Side-chain substitutions in a nanobody directed at a bacterial STAS/SEC14 domain-containing protein

The starting design was a 117-residue nanobody, modelled with CDR2 against a largely hydrophobic loop and the adjoining helix of a bacterial STAS/SEC14 domain-containing protein. All structures and binding effects were computed rather than measured, and may be mistaken.

Target sequence: MLTVKRIGENRLDIALQGKLDAMQMRTALDELVMQSAGIEHGLMLYDIVSFHLPSLSAIGVELSRLPAMLKLVKQFDRVAVLTDKQWIKTVSELEGALFPGLTIKAFERHQQDQAEAWLVG

Starting design: QLQLVESGGGLVQAGGSMRLSCAASGSLSGYIVGWHRQAPGKQRELVAAILGEETSYDDSVKGRFTISRDNTKNTVYLQMNSLKVEDTAVYYCARFEPSPDGGTAYWGQGTQVTVSS

Predicted complex (target, then binder):
């Protein structure tokens, strides 16, 4: 399940738990677009509670939505990723380096207060 | 520029096994890497994917195919067991990444797998 919550004008909080199927992926990406409406110089807290690679059909949905997602990413300046998996920290920060103007920083899940401070700092 | 080279294909009897390799000229770590196949007259279909330690499979190959990787060699593998005639196809590996221009995939040249009865 992926949940999206808008916090004020310019922030999204996202939590990922478990494996997404195609319907869950479609719903989650639609919600992400809706909740991002009007955000400029956005901030995101992305809590990876547990990660499993989505089903192949869900990956297909994600790839078909990729142009819209890449436009959406440009609305954000900072993403804090909470995860206890080192490989996810590395992947997330590498992904941020692909997009000018976006910085992704990974934190342990118990360091949410530090991630919050970095997001607004 | 990333280059992907598939190898390991060939002719195999139904019920047999084969291991495909996808060697990359750069890092595959941090990207979704997928094995696709294209049978004659059909569209290319994704049959297995890996990201980090996580994998996903198409139902038609689940339990028979295993995707894995060796980060020290920048190589992704597809172990194919209990092969069936319908697994006959050209197999491609691809690395997917988001980009400002709507995302990109880097594809290999493909390797032919032929399963005879």
């Amino acid at each position: 399940m992926l949940t999206v919550k808008r916090i004020g004008e310019n922030r999204l909080d996202i939590a990922l738990q478990g494996k997404l199927d195609a319907m869950q992926m479609r719903t989650a990406l639609d919600e992400l677009v809706m909740q991002s409406a009007g955000i400029e110089h956005g901030l995101m807290l992305y809590d990876i509670v547990s990660f499993h690679l989505p089903s192949l059909s869900a990956i297909g949905v994600e790839l078909s939505r990729l142009p819209a997602m890449l436009k959406l990413v440009k609305q954000f300046d900072r993403v804090a990723v909470l995860t206890d998996k080192q490989w996810i920290k590395t992947v997330s920060e590498l992904e941020g380096a692909l997009f000018p103007g976006l910085t992704i920083k990974a934190f342990e899940r118990h360091q949410q207060d530090q991630a919050e401070a970095w997001l607004v700092g | 520029q990333l280059q992907l080279v598939e190898s390991g294909g060939g002719l195999v009897q139904a019920g047999g096994s084969m291991r495909l390799s996808c060697a990359a000229s750069g890092s595959l770590s941090g990207y979704i890497v997928g094995w696709h196949r294209q049978a004659p007259g059909k569209q290319r279909e994704l049959v297995a994917a890996i990201l980090g330690e996580e994998t996903s499979y198409d139902d038609s190959v689940k339990g028979r195919f295993t995707i894995s990787r060796d980060n020290t060699k920048n190589t992704v593998y597809l172990q194919m067991n209990s092969l069936k005639v319908e697994d006959t196809a050209v197999y491609y590996c691809a690395r997917f990444e988001p980009s400002p221009d709507g995302g990109t995939a880097y594809w290999g040249q493909g390797t032919q797998v032929t399963v005879s009865s």

Numbering is sequential along each chain and follows no antibody scheme. In CDR2, Leu51 lay against target Phe51, Leu53 and Trp87, and Glu54 against target Phe51, His52 and Leu53. Binder Ser56 hydrogen-bonded to target Lys19 and the backbone of Leu53 and Pro54, while touching Leu53 and Leu56. Framework Leu46 met target Leu56, and Phe96 of CDR3 met target Leu63. Each mutant was built on and compared with the best design so far, termed the reference.

1. As far as predicted binding went, S56M was detrimental. Methionine lacks the hydroxyl that binder Ser56 had offered to the polar groups around target Lys19, Leu53 and Pro54. Lost hydrogen bonding was a plausible cause, although the mutant could not be placed reliably on the target.

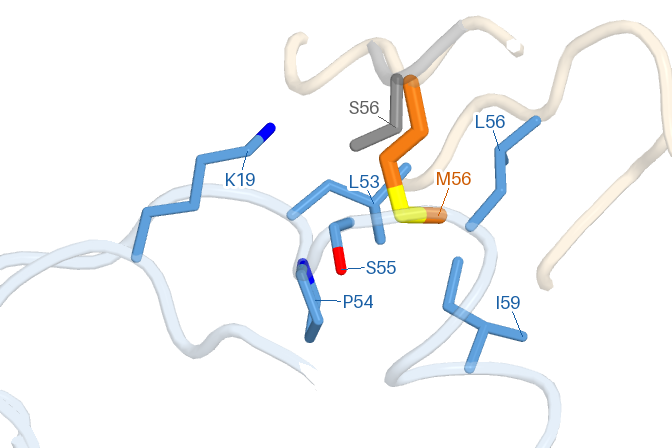
S56M laid onto the reference pose near target Lys19, Leu53 and Pro54, with the old side chain gray, the new one orange and target residues blue. Throughout, dashed lines are the polar contacts of just the one model drawn; some don't hold up in repeat predictions, and the text doesn't count them.

2. When S56T was tried, modelled binding dropped. Threonine kept a hydroxyl but added a methyl branch, which may have crowded the target loop or turned the hydroxyl away from serine's partners. No dependable pose emerged to confirm this.

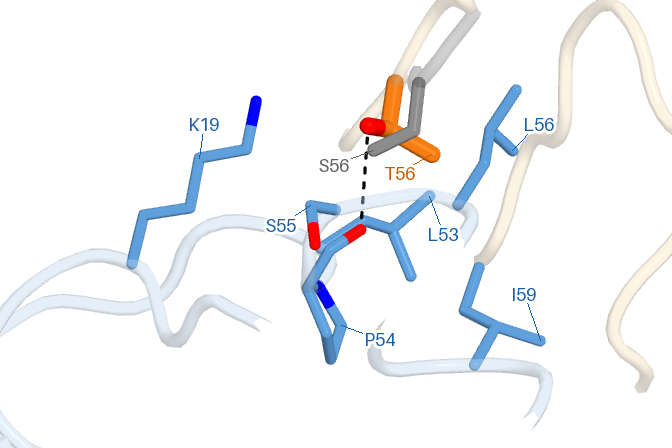
S56T beside target Lys19, Leu53, Pro54 and Leu56.

3. The A49M+E54Y mutant was a worse predicted binder than the reference. In CDR2, Ala49 had grazed target Leu53, Leu56 and Ile59, while Glu54 had lain along the target loop. Both replacements added bulk, but the resulting pose was uncertain and neither could be blamed individually.

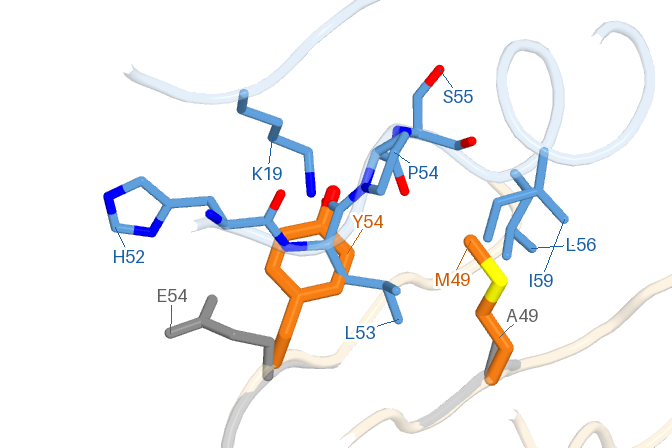
A49M+E54Y laid onto the reference pose near target His52, Leu53, Leu56 and Ile59.

4. In terms of computed binding, S56F was unfavorable. The new contacts could not be established, but an aromatic ring probably fitted poorly where serine had approached the target backbone closely enough to hydrogen-bond.

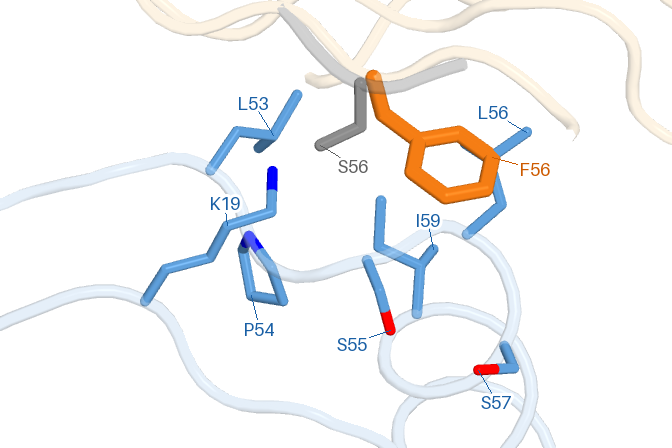
S56F laid onto the reference pose near target Lys19, Leu53, Pro54 and Leu56.

5. With Y57W+D58R, binding fell in the model. Both CDR2 residues had made only marginal contact with target Leu56, and the mutant had no well-defined pose. The contacts did not reveal whether the larger ring or the charge reversal mattered.

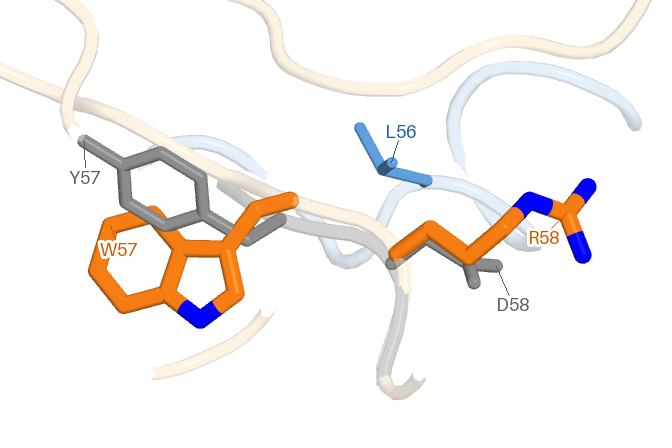
Y57W+D58R laid onto the reference pose beside target Leu56.

6. The E54Y+G102V mutant was predicted to bind less well than the reference. Binder Glu54 had rested on target Phe51, His52 and Leu53, and Gly102 of CDR3 had skimmed target Leu66, Pro67 and Leu70. The mutant's placement was unreliable. E54Y had now appeared in two unfavorable pairs, which cast suspicion on it without isolating it.

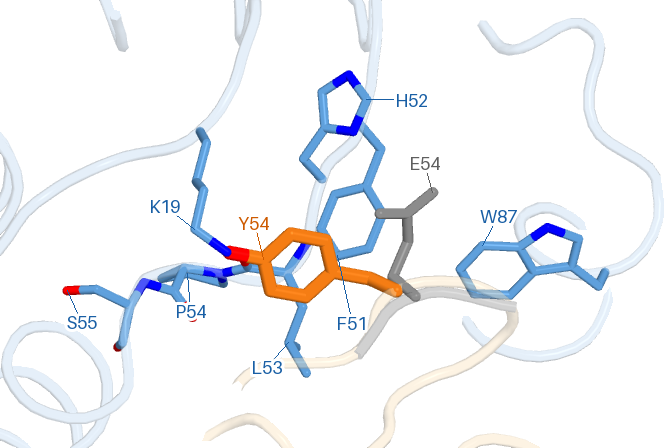
E54Y laid onto the reference pose near target Phe51, His52, Leu53 and Trp87.

7. For predicted binding, A49Y was harmful. Binder Ala49 had only brushed target Leu53, Leu56 and Ile59, and tyrosine gave no trustworthy pose. Together with the earlier methionine-containing pair, this suggested little spare room at this position.

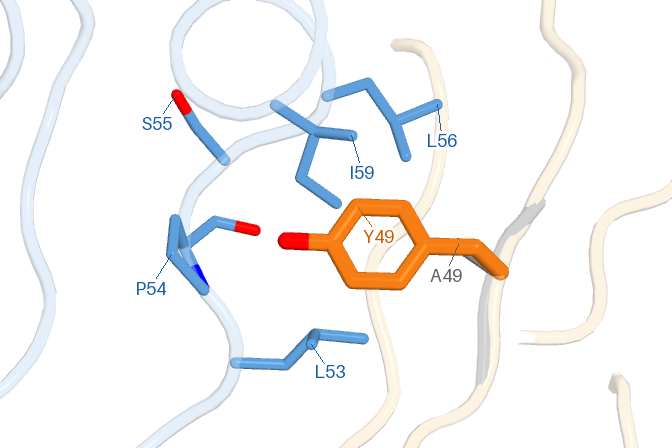
A49Y laid onto the reference pose near target Leu53, Leu56 and Ile59.

8. On testing S56A, computed binding declined. The pose was again uncertain, but alanine is smaller than serine, so crowding was an unlikely explanation. The result pointed to the hydroxyl itself as valuable beside target Lys19 and the loop backbone.

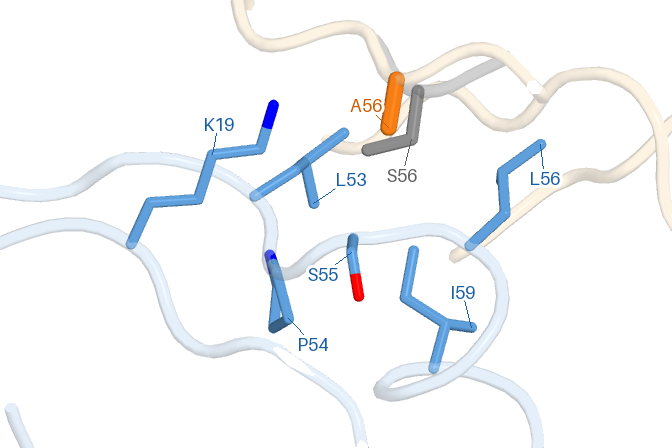
S56A beside target Lys19, Leu53 and Pro54.

9. The G103Y mutant was a better predicted binder than the reference. Gly103 of CDR3 had scarcely reached target Leu66 and Leu70, whereas tyrosine packed against Leu63 and Leu66. Its ring presumably covered hydrophobic helix surface that glycine could not. This mutant became the reference.

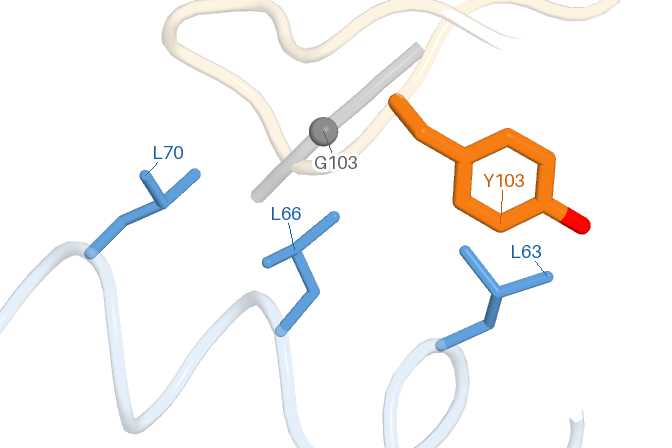
G103Y with target Leu63, Leu66 and Leu70.

10. As far as modelled binding went, S56F+S99R was strongly detrimental. It replaced both the hydrogen-bonding Ser56 and CDR3 Ser99, which had lightly touched target Leu70, and left no credible pose. S56F had been unfavorable alone and probably contributed, but arginine's share remained unknown.

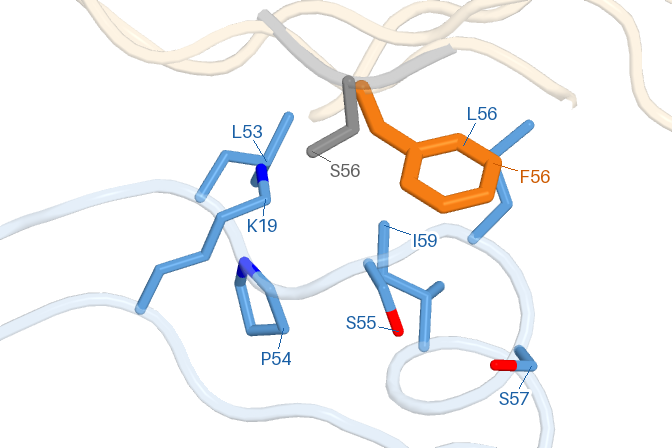
S56F laid onto the reference pose near target Lys19, Leu53, Pro54 and Leu56.

11. When S99K was tried, predicted binding held about steady. Lysine, like serine, made only glancing contact with target Leu70, suggesting a peripheral position able to accommodate a long, charged side chain. The substitution was not retained.

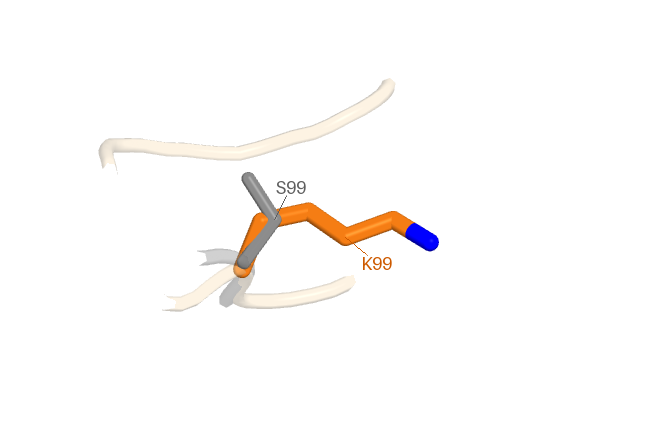
S99K, with no target residue close enough to be drawn.

12. The S99K+A105Q mutant was about as good a predicted binder as the reference. Binder Lys99 again skimmed target Leu70, and CDR3 position 105 made no persistent target contact as either alanine or glutamine. Neither substitution was kept.

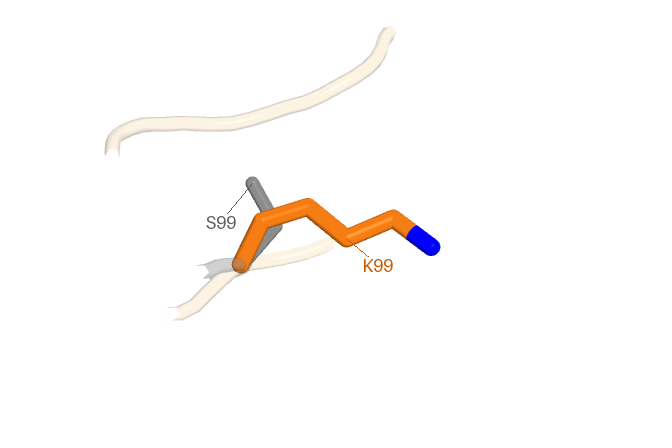
The S99K substitution of this pair, with no target residue near enough to be shown.

13. For computed binding, G30L+P98L was highly beneficial. In CDR1, Gly30 had hardly touched target Trp87 and Val91, whereas leucine settled against Val91. In CDR3, Pro98 had grazed target Glu95 and Leu98, whereas its replacement packed against both and against target Leu66. Each leucine plausibly buried more nonpolar surface, though their contributions were not separated. Both joined G103Y in the new reference.

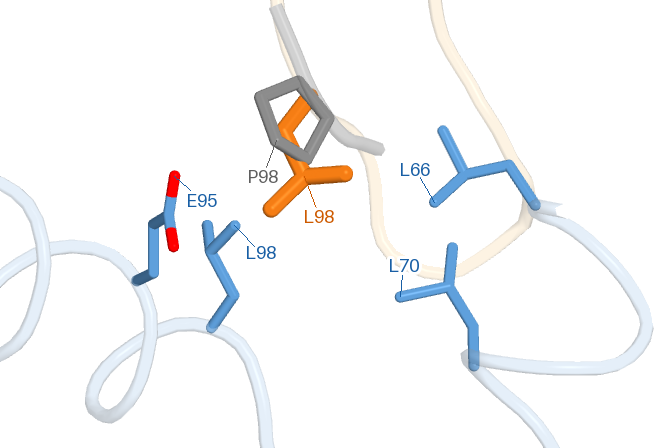
Binder substitution P98L with target Leu66, Leu70, Glu95 and Leu98.

14. With I32L, binding rose in the model. Ile32 of CDR1 had made no stable target contact, but leucine reached target Leu53 and Ile59. Binder Glu54 also gained a hydrogen bond to the target Leu53 backbone, and binder Phe96 recovered its packing against target Leu63. Since the two side chains are isomers, the benefit probably came from shape. I32L was carried forward.

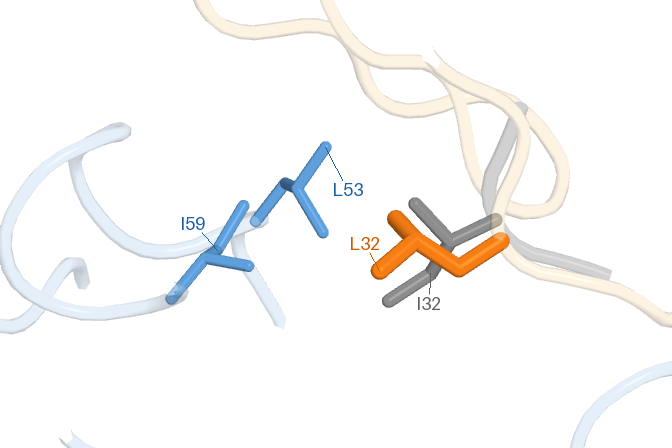
I32L with target Leu53 and Ile59.

15. The I50V mutant was expected to bind about as well as the reference. Either side chain at this CDR2 position only brushed target Leu53, so shortening it apparently cost little. Ile50 was retained.

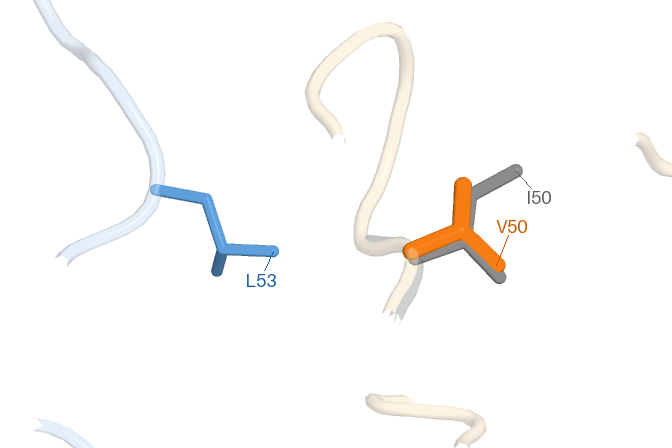
I50V beside target Leu53.

16. In terms of predicted binding, L51T was detrimental. Threonine still met target Phe51, Leu53 and Trp87, but binder Ser56 lost its hydrogen bond to the target Leu53 backbone. A smaller, more polar side chain may have filled this hydrophobic patch less well and shifted CDR2. Leu51 was kept.

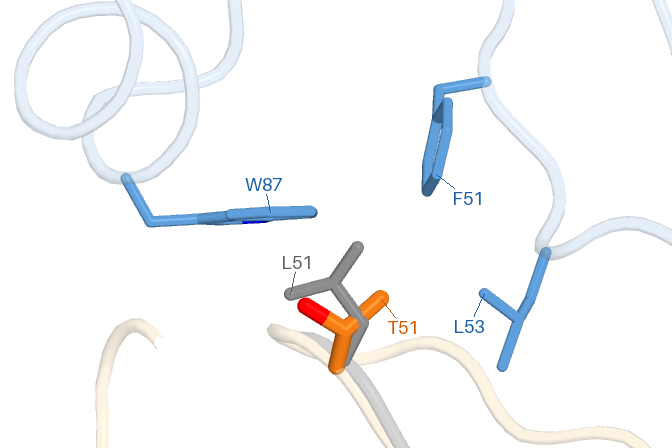
L51T with target Phe51, Leu53 and Trp87.

17. When S56K was tried, modelled binding fell sharply. Lysine lay along target Leu53, Pro54, Ser55 and Leu56 and kept the backbone hydrogen bond to Leu53, but lost those to Pro54 and Lys19. Its positive charge sat close to target Lys19, probably causing repulsion, and binder Leu32 lost its packing against target Leu53. The reference stood.

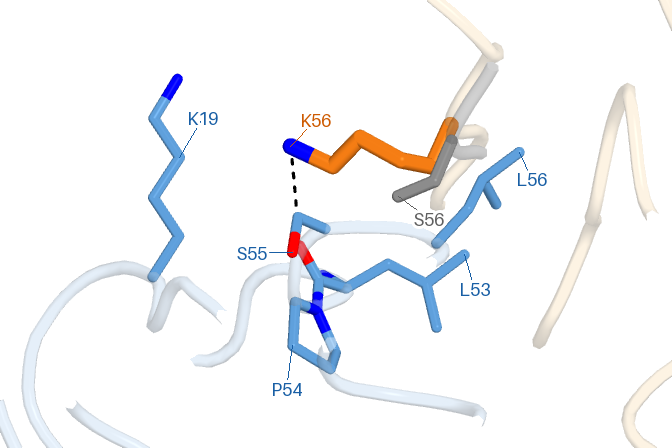
S56K with target Lys19, Leu53, Pro54, Ser55 and Leu56.

The best design overall was mutant 14, carrying G30L+I32L+P98L+G103Y, and it was predicted to bind far better than the start.

Final design: QLQLVESGGGLVQAGGSMRLSCAASGSLSLYLVGWHRQAPGKQRELVAAILGEETSYDDSVKGRFTISRDNTKNTVYLQMNSLKVEDTAVYYCARFELSPDGYTAYWGQGTQVTVSS

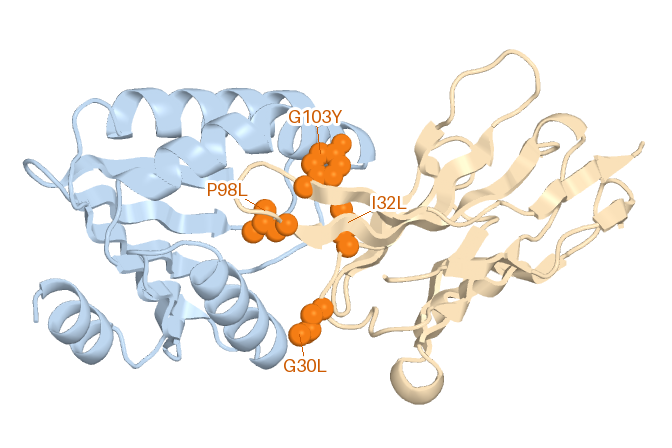
The final complex, with the target pale blue, the binder pale orange and side chains that differ from the start as orange spheres.

The final interface was modelled with confidence. It preserved the starting contacts alongside the added packing from CDR1 and CDR3. Binder Leu98 also lay against target Leu70, and binder Glu53 formed a salt bridge with target Lys85.

The predictions thus favored broad hydrophobic coverage around a small polar anchor. That anchor was binder Ser56, hydrogen-bonded to target Lys19 and the loop backbone, with Glu54 alongside. Around it, they favored leucine at binder position 51 for target Phe51, Leu53 and Trp87, leucine at 32 for Leu53 and Ile59, and tyrosine at 103 for Leu63 and Leu66. Leucines at binder positions 30 and 98 were favored as a pair, while Leu46 and Phe96 supplied packing that was never varied. The substitutions tried at binder positions 50, 99 and 105 made little difference. The predictions argued against threonine at 51, bulk at 49, Y57W+D58R and both pairs containing E54Y. Above all, they disfavored every tested replacement of Ser56, notably one that brought a positive charge next to target Lys19.